# Mutating a nanobody against an IS110 family transposase

The target was an IS110 family transposase from Flavobacteriaceae, possibly a single domain of it.

Target sequence: MKNYQEVIGIDVSKNKLDAYGHNRGFHREFSNDVAGYKALLKWAKVKGQRVFFCFENTGHYSLKLAMYLASKKQVYVQENPVVIKRSSGVIRERNDVIDAIMIARYGWLHREELSPSELKDNELLEVGRLLALRDQLVRNRTGLKSTLSELKKLLSSSSTDTCCKTLVI

Starting nanobody, numbered sequentially rather than by an antibody scheme: QVQLQESGGGLVQAGGSLRLSCAASGTISRIIYSGWYRQAPGKEREFVATILIGINPDYADSVKGRFTISRDNAKNTVYLQMNSLKPEDTAVYYCAVVDPDSPGGPYWGQGTQVTVSS

All structures were predicted, and each mutation's effect was judged from the computed interface rather than measured.

## 1. D to E at position 58

Changing D to E at position 58, in CDR2, strengthened the modelled interaction. D58 had formed a salt bridge with target R105 and rested against L109, both helical residues. E58 kept these interactions and added a hydrogen bond to target H22, in a loop. Its extra methylene probably gave it the reach to span both sites. This became the best design so far.

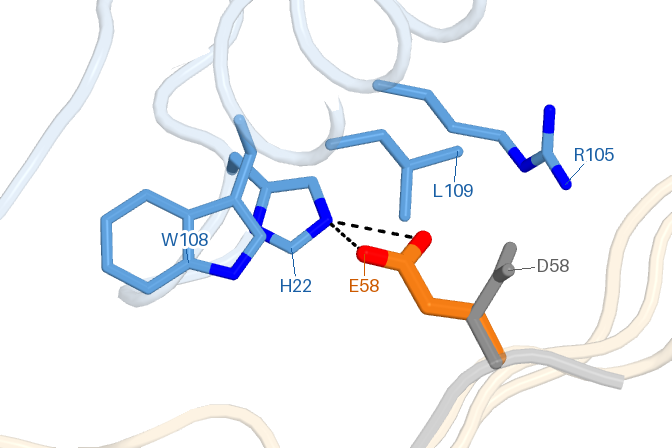
D to E at position 58 near target H22, R105, W108 and L109, with the old side chain gray, the new one orange and target residues blue. Here and below, any dashes link polar atoms that lie close in one sampled model; the text goes by what most predictions agree on, which may be fewer bonds.

## 2. P to F at position 100

Replacing P with F at position 100, in CDR3, left predicted affinity about the same. The backbone hydrogen bond to target N95 survived, and the new ring lay against target E93 and R94. Elsewhere, binder I55 lost touch with target S88, and binder P106 with target H27, perhaps cancelling any benefit. P100 stayed.

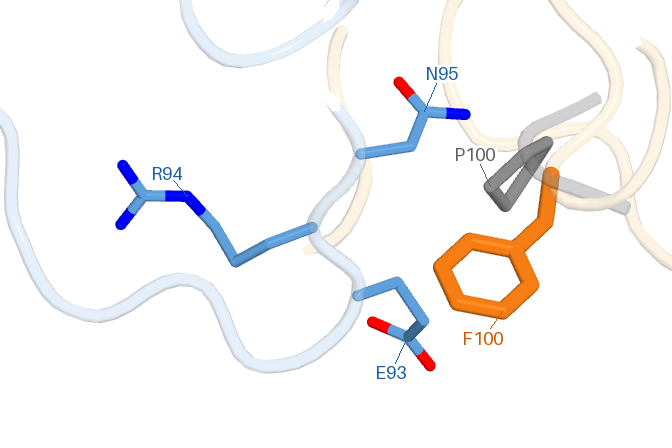
P to F at position 100, with target E93, R94 and N95.

## 3. R to E at position 30 and Y to E at position 33

Two CDR1 mutations, R to E at position 30 and Y to E at position 33, together caused a large predicted loss. R30 had formed a salt bridge with target E93, while Y33 had hydrogen-bonded to target Y20 and packed against I101.

The nanobody now adopted a different pose, with E30 pairing with target R105 and E33 meeting target G89 and V90. Charge repulsion near E93 or the loss of a ring against I101 could have disfavored the original arrangement, but the effects could not be separated. Both mutations were dropped.

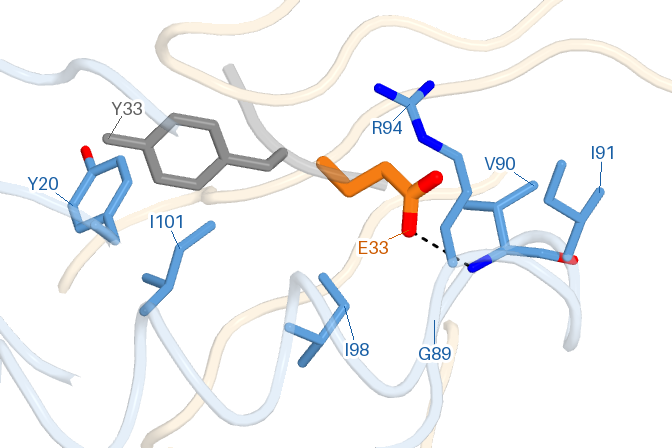
Y to E at position 33, with target Y20, G89, V90, I91, R94, I98 and I101.

## 4. G to L at position 104

With G changed to L at position 104, in CDR3, the design was predicted to bind much more weakly. G104 had only grazed target V97, and the leucine found no consistent partner, so contacts explained little. Glycine permits backbone angles that other residues resist, and the loop may have needed that freedom. G104 was retained.

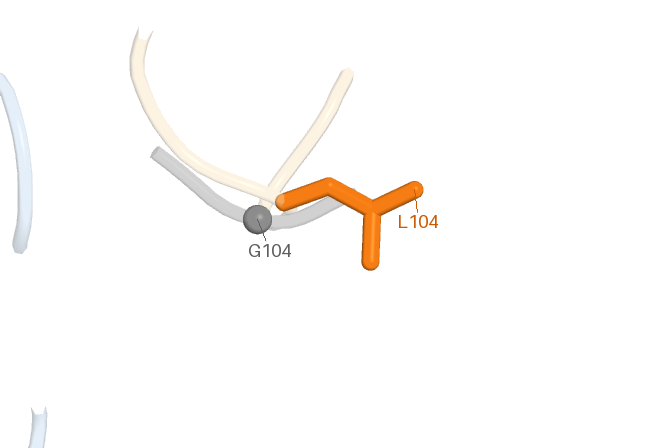
G to L at position 104, with no target residue near enough to be drawn.

## 5. Y to P at position 33

The design with Y changed to P at position 33 ranked far lower. The model could not place it reliably on the target. Proline removed the ring that had covered target I101 and the hydroxyl that could bond to target Y20, and it may also have distorted the CDR1 backbone. The mutation was discarded.

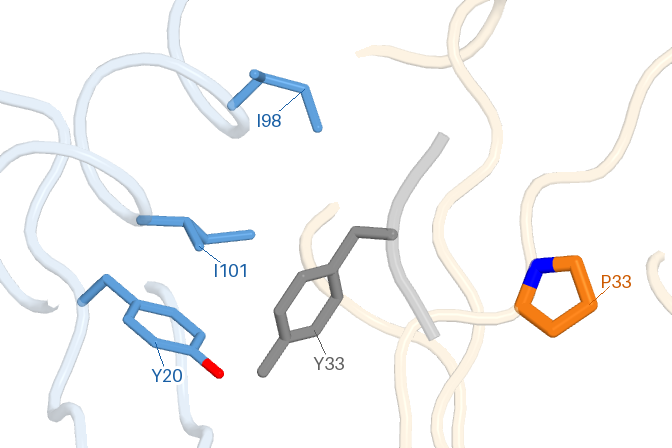
Y to P at position 33, overlaid on the earlier design's pose, with target Y20, I98 and I101.

## 6. P to S at position 106

Predicted affinity fell sharply when P was changed to S at position 106, in CDR3. P106 had rested against H27 on a target strand, whereas the serine variant had no dependable binding pose. Small, polar serine probably supplied neither the nonpolar surface nor the backbone restraint of proline. P106 stayed.

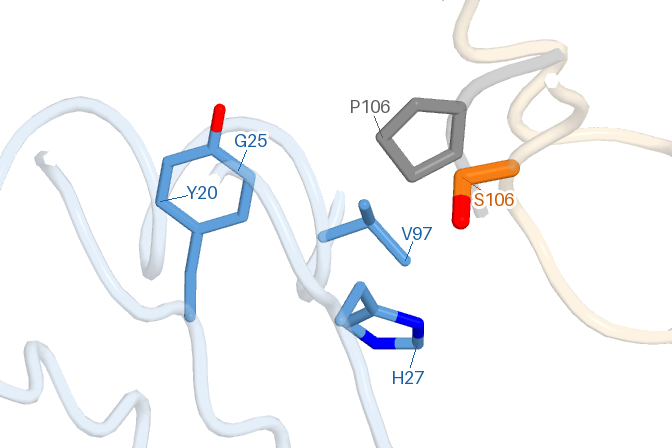
P to S at position 106, with target Y20, G25, H27 and V97.

## 7. E to F at position 58

Changing E to F at position 58 weakened the modelled interaction. The ring packed against target H22, R105, W108 and L109, but could not reproduce glutamate's hydrogen bond or salt bridge. Binder I55 gained contact with target G89, while binder P100 lost its backbone hydrogen bond to target N95. A rigid, bulky group may have shifted the fit, despite touching more of the target. E58 was retained.

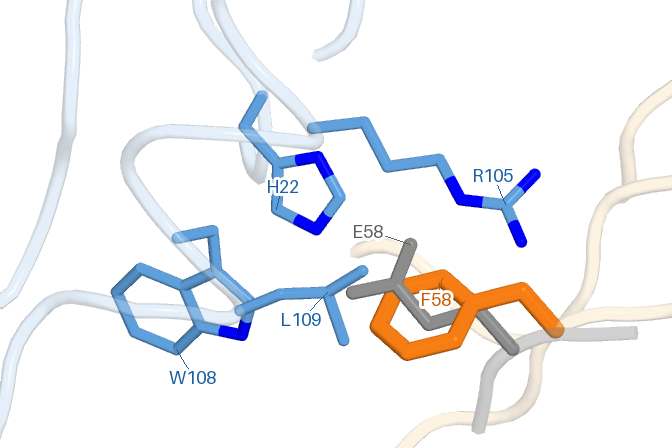
E to F at position 58, with target H22, R105, W108 and L109.

## 8. P to R at position 103

Replacing P with R at position 103, in CDR3, brought a predicted gain. The proline had made no consistent target contact, and the arginine only brushed target H27 and V97. Nearby, binder P100 came to rest against target E93, and binder P106 moved from target H27 to Y20.

These changes suggested that the loop had settled differently, although they did not establish the cause of the gain. This became the best design so far, carrying E58 and R103.

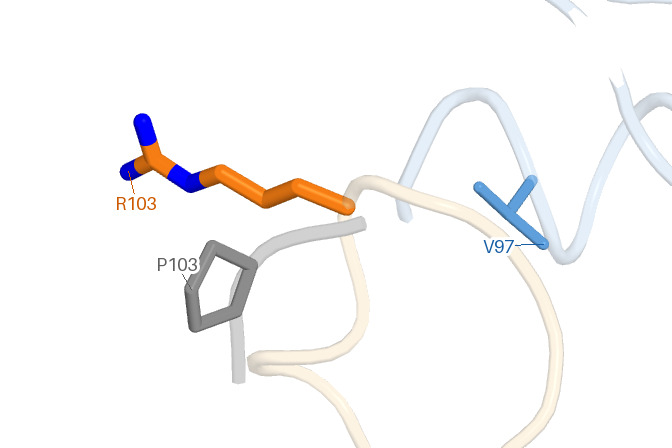
P to R at position 103, with target V97.

## 9. E to D at position 58

After a reversion of E to D at position 58, the design ranked far lower. E58 had reached target H22, R105 and L109, but the shorter side chain left the model without a reliable pose. The direction agreed with design 1, again suggesting that length mattered. The size of the loss was unexplained, since the starting nanobody had docked with D58. E58 stayed.

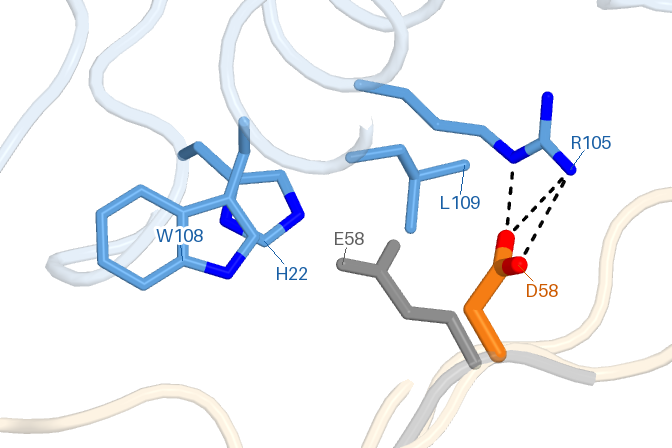
E to D at position 58, with target H22, R105, W108 and L109.

## 10. I to H at position 32

Changing I to H at position 32, in CDR1, greatly decreased predicted affinity. I32 had packed against target E93 and I98, and the histidine variant could not be placed with confidence. A flat, polar ring was probably a poor substitute for a branched hydrocarbon beside the nonpolar I98. The mutation was dropped.

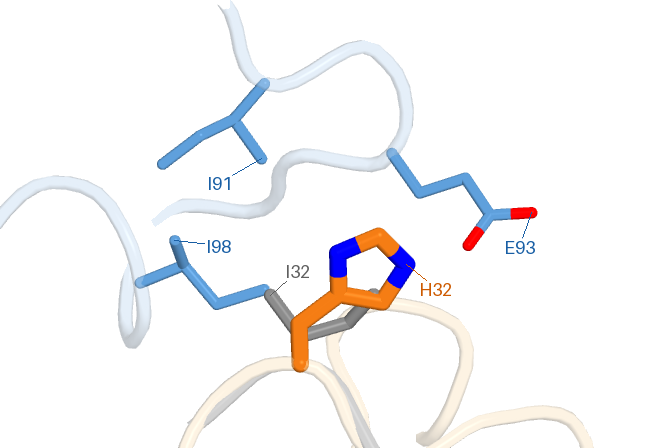
I to H at position 32, overlaid on the earlier design's pose, with target I91, E93 and I98.

## 11. R to Q at position 30 and I to L at position 53

Combining R to Q at position 30 with I to L at position 53, in CDR2, left the design ranked about level with the best so far. Q30 gave up the salt bridge to target E93, and binder I32 also lost contact with that residue. Meanwhile, L53 packed against target I91, which I53 had only skimmed.

The mutations may have offset each other, or each may have mattered little. The salt bridge was dispensable in this combination, but neither mutation was carried forward.

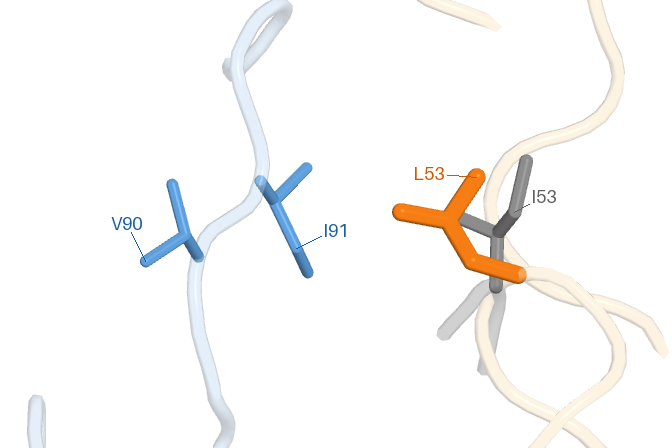
I to L at position 53, with target V90 and I91.

## 12. L to W at position 52

The modelled interaction was essentially unchanged by L to W at position 52, in CDR2. L52 had touched target I91, and the larger tryptophan also reached I98, I101, M102 and R105. Binder I55 and E58 gained packing against target R105, but E58 lost its hydrogen bond to target H22. There was evidently room for a large ring, yet filling it gave no net predicted benefit. L52 stayed.

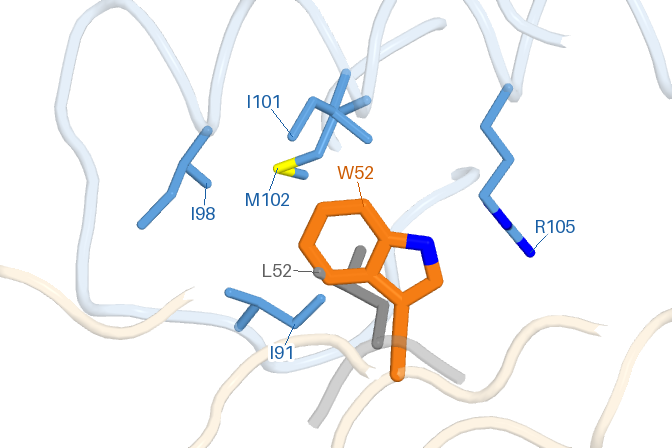
L to W at position 52, with target I91, I98, I101, M102 and R105.

## 13. N to V at position 56

A large predicted loss followed N to V at position 56, in CDR2. N56 had made only glancing contact with target R105, whereas V56 formed a backbone hydrogen bond to it. Binder L52 gained contact with target M102, and binder P106 lost contact with target Y20.

These changes did not account for the loss. Asparagine often suits turns that are awkward for branched valine, so loop shape was one possible cause. N56 was retained.

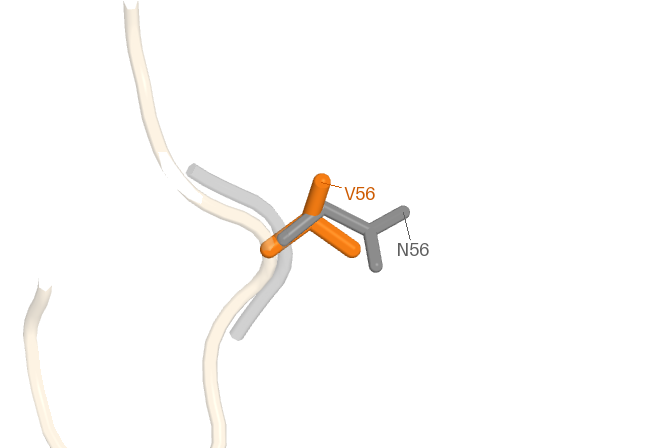
N to V at position 56, with no target residue close enough to be shown.

## 14. E to M at position 58

With E changed to M at position 58, the design was predicted to bind about as tightly as the best so far. Methionine packed against target R105 and L109 without the salt bridge or the hydrogen bond to H22. Binder D99 also gained a backbone hydrogen bond to target N95.

Together with the shorter D and the more rigid F, this suggested that a long, flexible side chain mattered more here than negative charge. E58 stayed.

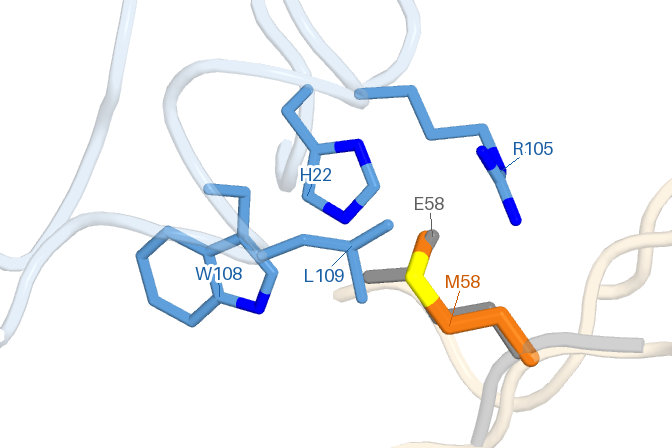
E to M at position 58, with target H22, R105, W108 and L109.

## 15. V to F at position 98

The design carrying V to F at position 98, in CDR3, was predicted to bind far more weakly. V98 had sat against I98 on a target helix, and no reliable pose emerged with phenylalanine. Both side chains are nonpolar, so crowding by the larger ring was a plausible cause. The mutation was discarded.

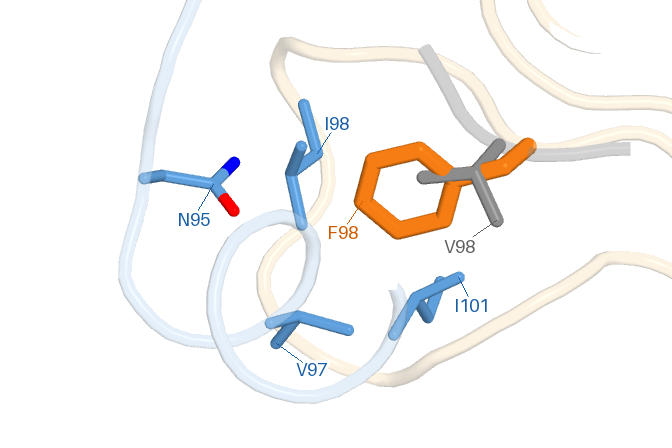
V to F at position 98, with target N95, V97, I98 and I101.

## 16. S to W at position 102

Changing S to W at position 102, in CDR3, made the modelled interaction much weaker. S102 had formed a backbone hydrogen bond with target N95, which W102 merely grazed. Farther away, binder L52 shifted from target I91 to M102, and binder D61 lost its salt bridge with target R111. The bulky ring may have displaced the loop and disturbed the wider fit. S102 stayed.

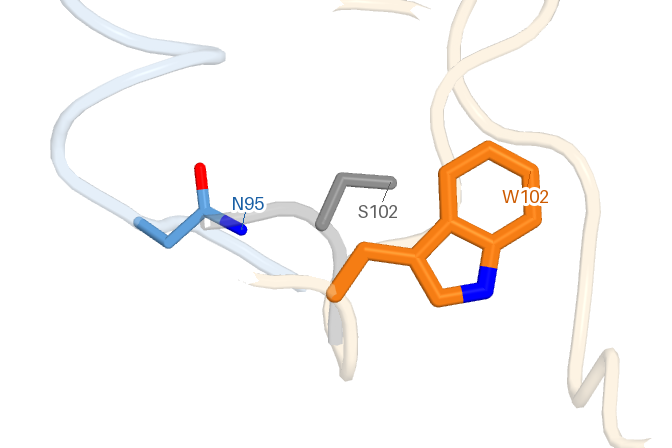
S to W at position 102, with target N95.

## 17. Y to H at position 33 and I to L at position 55

Predicted affinity increased with Y to H at position 33 and I to L at position 55, in CDR2. H33 kept a ring against target I101 but lost the hydrogen bond to Y20. L55 rested on target S88, as I55 had. Binder I53 gained packing against target I91, while binder D61 lost its salt bridge with target R111 and binder P106 left target Y20.

The contacts offered no clear explanation, and neither mutation could be credited alone. Both were carried forward in the new best design so far.

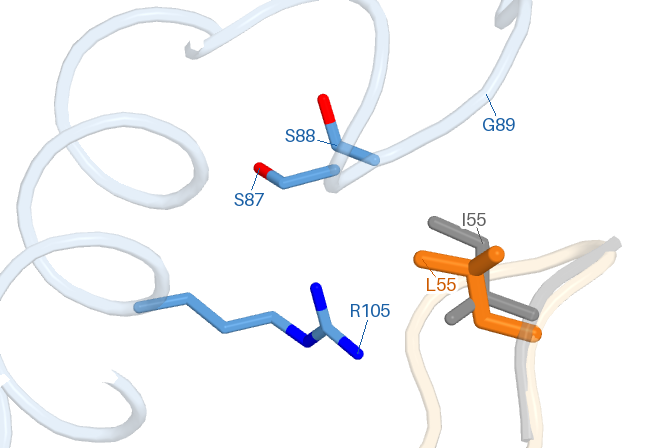
I to L at position 55, with target S87, S88, G89 and R105.

## 18. G to A at position 105

The design with G changed to A at position 105, in CDR3, ranked lower. Both residues only brushed target H27 and V97. Binder L55 gained contact with target R105, and binder S102 formed a backbone hydrogen bond to target N95, so the contacts did not explain the decline. The added methyl group may have restricted the loop. G105 was retained.

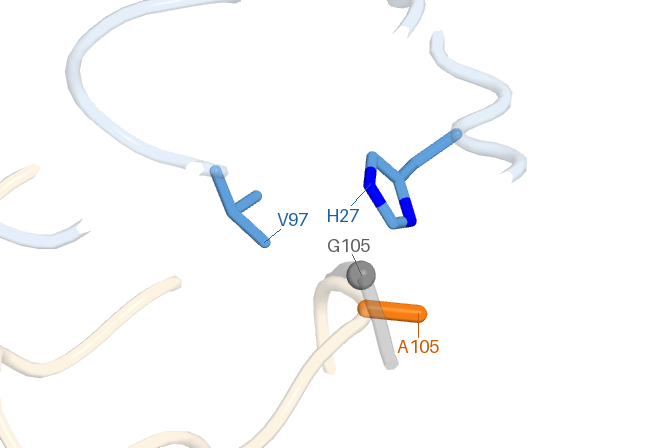
G to A at position 105, with target H27 and V97.

## The best design overall

Design 17 was the best overall, combining H33, L55, E58 and R103. It had a confidently modelled interface and was predicted to bind far more tightly than the starting nanobody.

Final sequence: QVQLQESGGGLVQAGGSLRLSCAASGTISRIIHSGWYRQAPGKEREFVATILIGLNPEYADSVKGRFTISRDNAKNTVYLQMNSLKPEDTAVYYCAVVDPDSRGGPYWGQGTQVTVSS

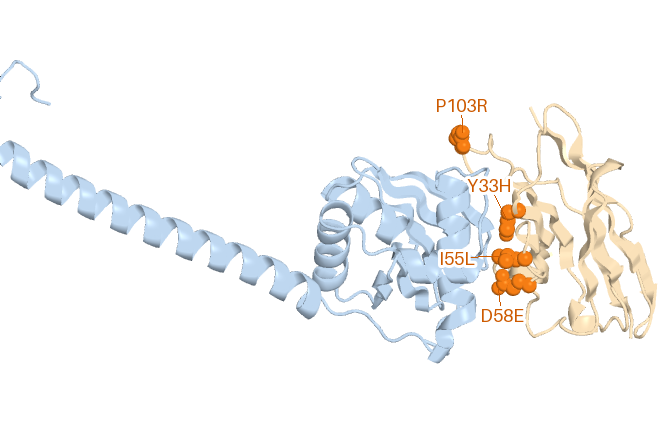
The final complex, with the target pale blue, the binder pale orange and side chains that differ from the start as orange spheres.

## What this target wants from a binder

The predictions favored compact nonpolar side chains at binder positions 32 and 98, against target I98, and a ring at position 33, against target I101. Aliphatic residues at positions 52, 53 and 55 covered target I91 and S88. Position 58, facing target H22, R105 and L109, did best with a long, flexible side chain such as E or M. Binder R30 paired with target E93, though that salt bridge did not appear essential.

The framework also carried much of the modelled interface. Binder Y37, R45, F47 and W108 lay along the target stretch from Y20 to F26, with hydrogen bonds from Y37 to target Y20 and between the backbones of F47 and target N23. These positions were never mutated, so their preferences remained untested.

In CDR3, the predictions favored R103 alongside the original S102, G104, G105 and P106, with the backbone at position 100 bonding to target N95. They disfavored extra bulk at positions 98, 102, 104 and 105, as well as H32, P33, V56, S106, D or F at position 58, and paired glutamates at positions 30 and 33. Extra contact alone was a poor guide to predicted affinity, and residues that scarcely touched the target could still matter greatly, probably by shaping the loops.